# Side-chain changes in a minibinder for an NHL repeat-containing protein

The target, from an NHL repeat-containing protein of Didymodactylos carnosus: MIVTTNLSLPTGIFVDQCDTIYVAAFAQYFIIKFTKNNSTGIIVTGIPGEPGSDMNHLWFPHDVILDPYGNLYIADSSNRRIQRLSAKDGLMETIVDDGGSASEHLDSSF

The starting binder, a 78-residue miniprotein: PLSLRELRLLIFTSPDPEVVRKAFREFGRRLKEMGISVEGGDLVLDIVLEGALQLNPGVSEEDIEEAYREAKEVLESN

A model of the two together, with the target as the first chain:
Amino acid sequence: MIVTTNLSLPTGIFVDQCDTIYVAAFAQYFIIKFTKNNSTGIIVTGIPGEPGSDMNHLWFPHDVILDPYGNLYIADSSNRRIQRLSAKDGLMETIVDDGGSASEHLDSSF
Amino acid sequence: PLSLRELRLLIFTSPDPEVVRKAFREFGRRLKEMGISVEGGDLVLDIVLEGALQLNPGVSEEDIEEAYREAKEVLESN
């Protein structure tokens, strides 16, 4: 099992420089964002109420962050993976799949 | 004025219940100011509440929940 030596805070929420709020709906299994122009929110990924391990589902997603290029990183905690949603083409890929991590490994240092 | 990111950090890490209460309330006010729907704002505040309960060892659950209720009241006010 890989455990970081740095304490990281599971946040479930990320706010970018444009005041867009990204939320990992932990027990509802999706990521949603809220912008000034969309008061009801836009589901970014995950299917509300449906956990799963394929590329269209999440399972207890614990955290979400963006890198400077707009790529979204999701701690898909019960699937023990980090998913990345590419800003360029919208493709979802697994970038960490270590199977042994139950902690939040997302790091805002990207 | 503090950013939403700074307010969130205070809610999650401050050992002072008054700081948490004020930051949570201001977070709710800022959600309302940006025009988020009540349903969307409630979802956001619920996630912040769960984060605070899991992460903030310096403030009691009772005080965190009270701060949350104040923030919801601000969000839902006229």

The site combines strands and loops. Target strands supply nonpolar side chains such as I13, V15, I21, V23 and F34, along with the acidic D16 and D19. Target loops contribute, among others, L9 through G12 and S39.

All structures and binding effects described here come from computation, not measurement. Each candidate is built on the running best and compared with it, and mutations always refer to the binder.

## I47H and E50M

In helix 3, I47 rests against target G12 and V23, while E50 has no stable contact. The variant is predicted to engage the target more strongly and becomes the running best.

H47 keeps the old contacts, reaches target I13 and hydrogen-bonds to the backbone of target A24. A ring that can both pack and hydrogen-bond plausibly suits this spot. M50 remains off the interface, though its share is not tested separately.

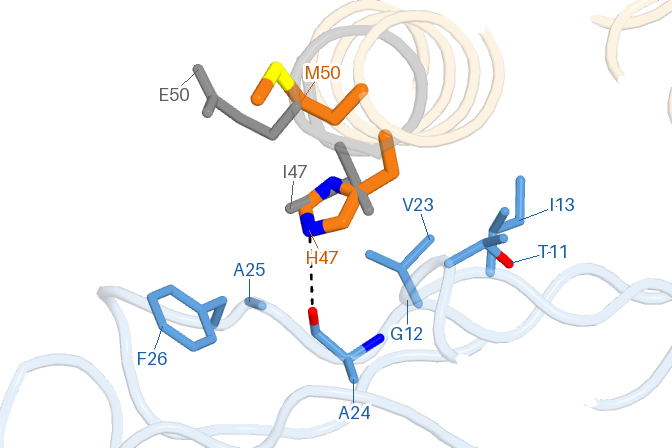
I47H and E50M, with old side chains gray, new ones orange and target residues, including I13, V23 and A24, blue. These views use one predicted model apiece and draw its polar contacts as dashes; some don't hold up in repeat predictions, and the text doesn't count them.

## L4F and V44I

L4, in helix 1, lies against target D19 and I21, and V44, in helix 3, against target I21 and F34. The candidate is expected to gain affinity, and both mutations are carried forward.

F4 additionally covers target V15, while I44 keeps valine's partners. Binder F27 now meets target I21 as binder M34 leaves it. Either larger side chain could bury more nonpolar surface.

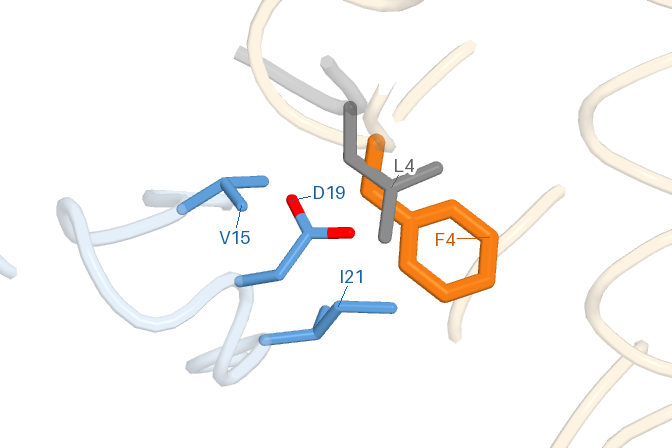
L4F beside target V15, D19 and I21.

## F4L and R8L

F4 covers target V15, D19 and I21. One helical turn away, R8 touches target V15 and hydrogen-bonds to the backbone of target I13. Following these mutations, the target is predicted to be bound better, making this the running best.

L4 covers the same residues as phenylalanine, so packing there needs no ring. L8 gives up the hydrogen bond but stays against target V15, where a nonpolar neighbor may fit better than a charged one. Binder M34 also returns to target I21.

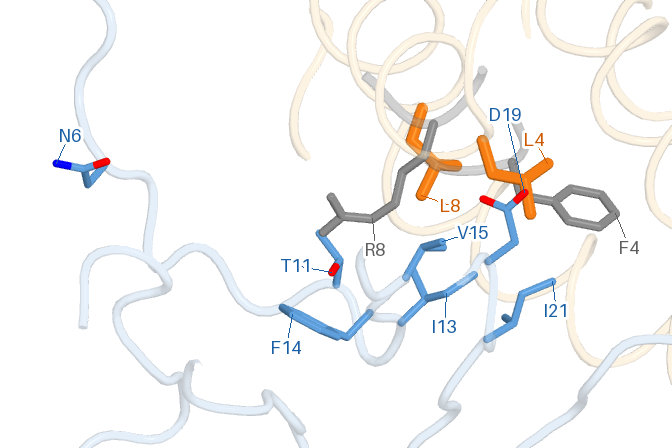
F4L and R8L near target I13, V15, D19 and I21.

## M34I and G35Q

M34, in helix 2, touches target I21, T35 and K36, and its backbone bonds to that of target N37. G35, in the following loop, only grazes target S39. Modelled engagement wanes, and the mutations are dropped.

I34 retains only target K36, and Q35 adds nothing. Branched isoleucine may lack methionine's reach, or the loop may need glycine's flexibility.

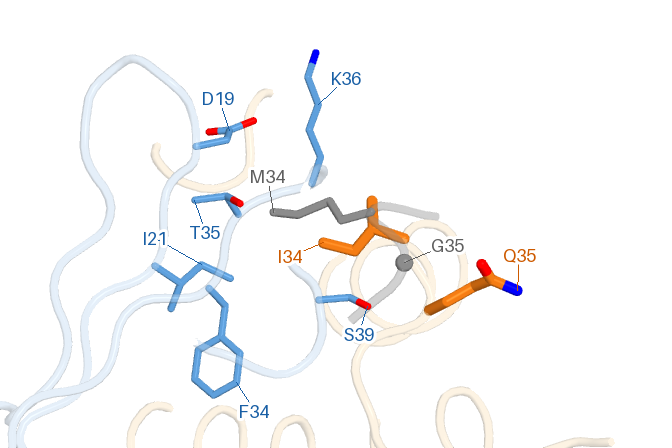
M34I and G35Q near target I21, K36 and S39.

## R5K, F12S, I44W and V48F

In helix 1, R5 meets target V15 and D16, hydrogen-bonding to the V15 backbone, and F12 rests on target T11. In helix 3, I44 touches target I21 and F34, and V48 brushes target I13. The variant is predicted to lose much of its affinity and is discarded.

No reliable bound arrangement emerges, so contacts cannot explain the loss. Crowding by the new rings in helix 3 is one possibility, and removal of F12's ring another.

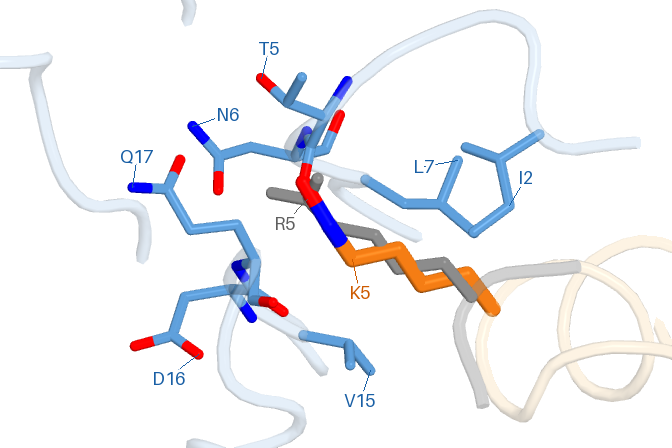
R5K near target V15, D16 and Q17.

## L9N, L43F, D46E and G51S

Binder L9 and D46 have no lasting target contact. In helix 3, L43 touches target V23 and F34, and G51 skims target T11. The target is expected to be bound better, and all four mutations enter the running best.

F43 spreads across target V23, A25, F30, I32 and F34, a hydrophobic patch well matched to a broad ring. S51 settles against target T11 and hydrogen-bonds to its backbone, and binder V48 now packs against target I13. N9 and E46 make no stable contact, so positions 43 and 51 are the likelier contributors.

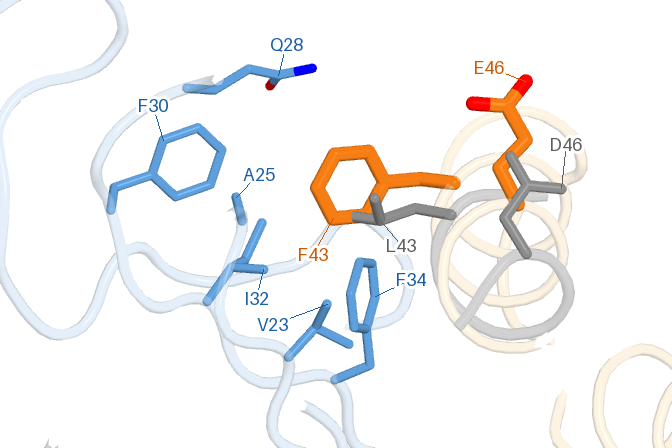
L43F and D46E near target V23, A25, F30, I32 and F34.

## L31W and G35Q

L31, in helix 2, lightly touches target I21, as G35 does target S39. Predicted engagement falls sharply, and the running best stands.

W31 reaches target I21 and F34, but binder M34 and I44 both lose target I21. The bulky indole may displace neighbors that already fit. G35Q has also appeared in another weaker candidate, so it could share responsibility.

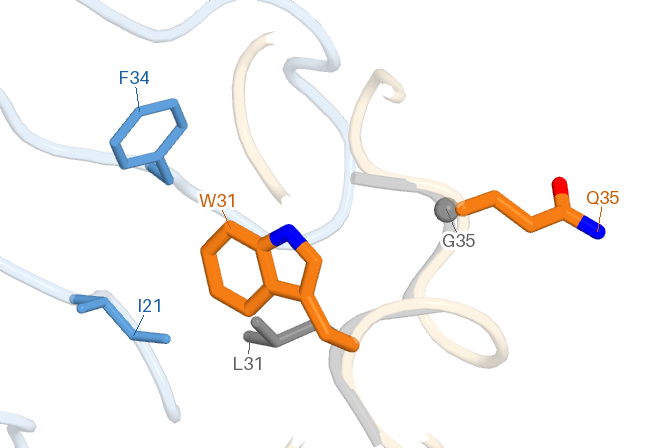
L31W and G35Q, with target I21 and F34.

## I36T and H47N

Loop residue I36 leans on target F34, and H47 lies over target I13 and V23. The variant is expected to lose affinity and is not kept.

T36 only brushes target F34 and S39, whereas N47 retains histidine's partners. Both replacements offer less surface to nonpolar neighbors, though the visible loss is at position 36.

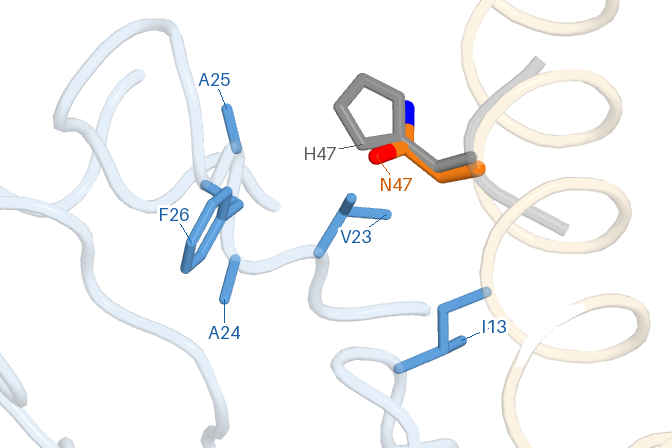
H47N near target I13, V23 and A24.

## I36V and H47E

The same positions change, with I36 starting against target F34 and H47 against target I13 and V23. The target is predicted to be bound far worse, so both residues stay as they were.

V36 still touches target F34, and E47 contacts target G12, I13 and V23. A carboxylate is probably costly to bury there. Binder F12, V48 and S51 also lose interactions with target T11 or I13, suggesting a wider disturbance.

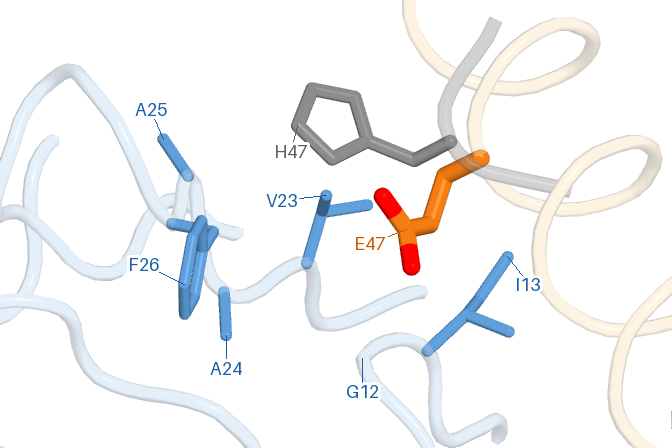
H47E near target G12, I13 and V23.

## L4E, T13V, S51E and L55M

L4 covers target V15, D19 and I21, and binder T13 grazes target L9. S51 bonds to target T11, and L55, further along helix 3, rests on target P10 and T11. Computed engagement drops steeply, and the candidate is set aside.

E4 keeps only target V15, perhaps repelled by target D19. E51 loses serine's hydrogen bond, M55 scarcely reaches target P10, and V13 remains peripheral. With several contacts weakened together, no single cause stands out.

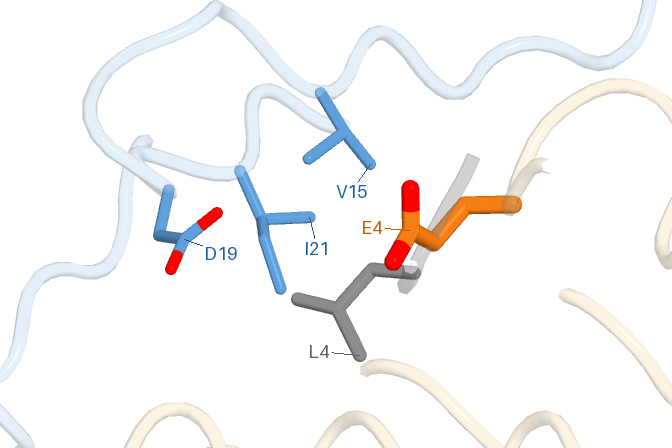
L4E beside target V15, D19 and I21.

## R30S and F43Y

R30, in helix 2, makes slight contact with target D19, while F43 spans the hydrophobic patch. The variant is predicted to lose a great deal of affinity and is rejected.

Y43 touches only target V23, and binder S51 loses its hydrogen bond. Tyrosine's hydroxyl may find neither room nor a partner in the patch. S30 has no stable contact, so losing a positive charge near target D19 could also matter.

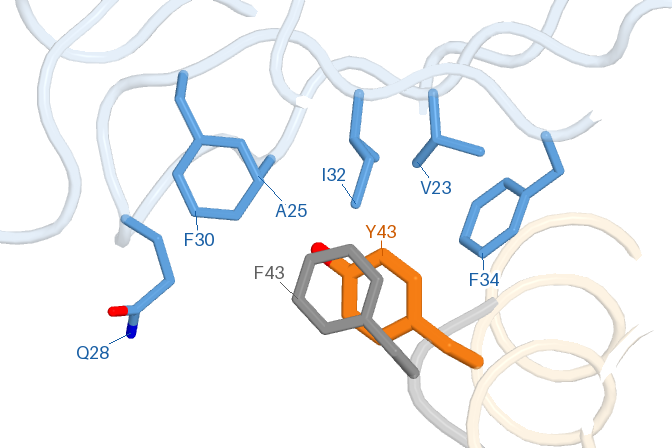
F43Y near target V23, A25, F30, I32 and F34.

## L10F and F43L

L10, in helix 1, has no stable target contact, and F43 again starts across the patch. The target is expected to be bound worse, leaving the running best unchanged.

F10 stays off the interface, and L43 retains only target V23. Although L10F could have indirect effects, the lost coverage suggests that phenylalanine fills this patch better than leucine.

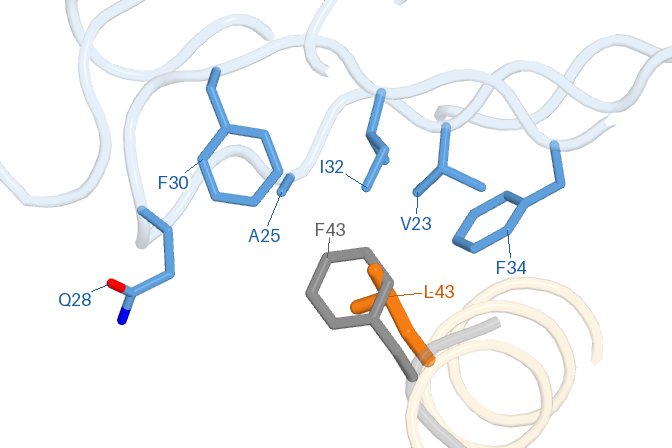
F43L near target V23, A25, F30, I32 and F34.

## L8E and S51H

L8 now only skirts target I13 and V15, while S51 packs and hydrogen-bonds at target T11. Modelled engagement weakens greatly, and neither mutation is retained.

H51 preserves both interactions, and E8 meets target T11 and I13, so their contacts alone do not explain the result. A charge beside target I13 may be unfavorable, or histidine may crowd the loop. Binder L55 does lose target T11, and binder R5 loses its bond to target V15.

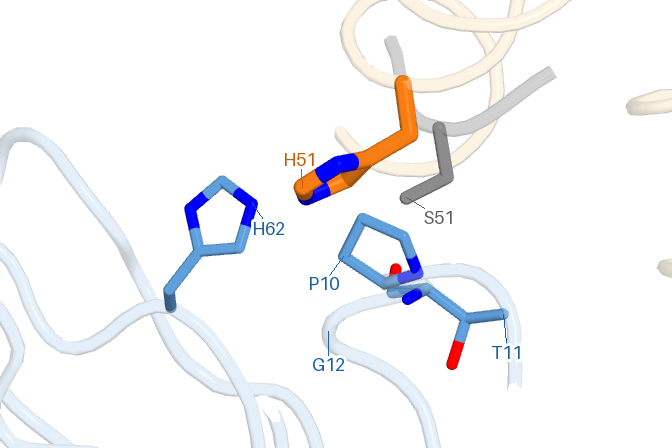
S51H near target P10, T11 and G12.

## L31V and L55F

L31 grazes target I21, and L55 lies against target P10 and T11. The variant is predicted to keep about the same affinity, and the running best is not replaced.

V31 remains marginal, while F55 extends to target L9. Both positions seem to tolerate these nonpolar swaps, and the added contact brings no evident net benefit.

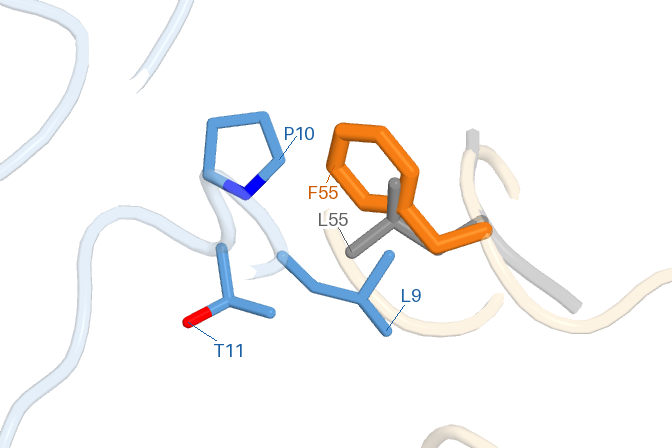
L55F beside target L9, P10 and T11.

## L4A and E6F

L4 covers target V15, D19 and I21, while nearby E6 has no lasting contact. The target is expected to be bound much worse, and the mutations are abandoned.

A4 hardly reaches target V15 and D19, and F6 finds no partner. A methyl group is probably too short to cover this surface.

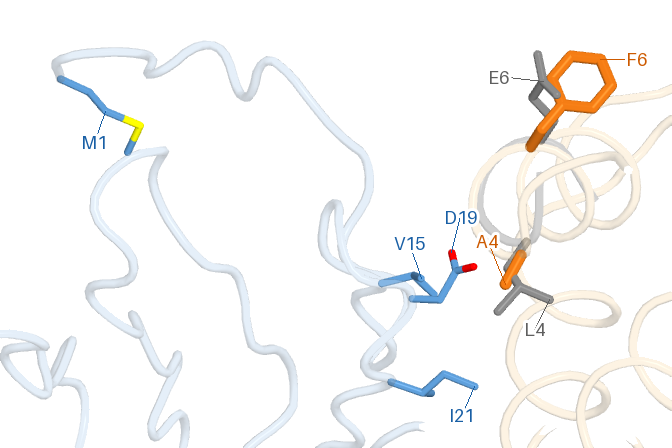
L4A and E6F near target V15, D19 and I21.

## L4Y, T13E, G35F and G40Y

L4 again starts on target V15, D19 and I21. Binder T13, G35 and G40 lightly touch target L9, S39 and F34, respectively. Predicted engagement declines severely, and the running best is kept.

The complex cannot be modelled with confidence, leaving the cause open. Large rings in place of glycines could distort the loop and the start of helix 3. Since phenylalanine is accommodated at position 4, ring size there is a less likely explanation.

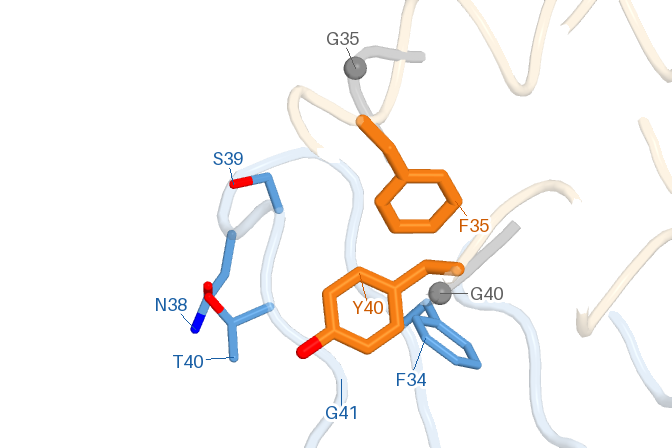
G40Y and G35F near target F34, N38, S39 and T40.

## The resulting design

The best design overall comes from the L9N, L43F, D46E and G51S candidate and also carries R8L, V44I, H47 from I47H, and E50M. It has a confidently modelled interface and is predicted to bind far better than the starting design.

Its sequence: PLSLRELLNLIFTSPDPEVVRKAFREFGRRLKEMGISVEGGDFILEHVLMSALQLNPGVSEEDIEEAYREAKEVLESN

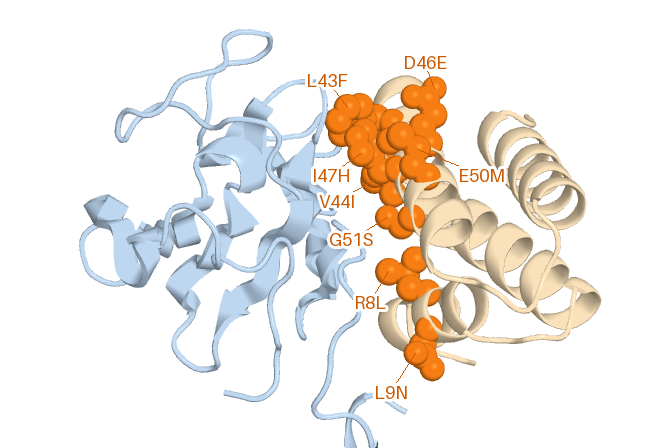
The final complex, with the target pale blue, the binder pale orange and side chains that differ from the start as orange spheres.

## What this target wants from a binder

The predictions favor hydrophobic coverage of the strands, led by helix 3. Phenylalanine at binder position 43 spans target V23, A25, F30, I32 and F34. Binder I44 covers target I21 and F34, supported by M34 and I36, while binder H47 lies over target I13 and V23, with V48 alongside. Position 4 suits leucine or phenylalanine against target V15 and I21.

At the target loop around P10 and T11, the models favor a small hydrogen-bonding serine at binder position 51, flanked by F12 and by leucine or phenylalanine at 55. Other hydrogen bonds also use the target's backbone, linking binder R5 to target V15 and binder S37 to target S39.

Because mutations come in groups, the cautions are inferences. The predictions disfavor glutamate at binder positions 4, 8, 47 and 51, alanine at 4, tyrosine or leucine at 43, tryptophan at 31 or 44, and replacement of the glycines at 35 and 40. They favor side chains that fill nonpolar surface without displacing their neighbors.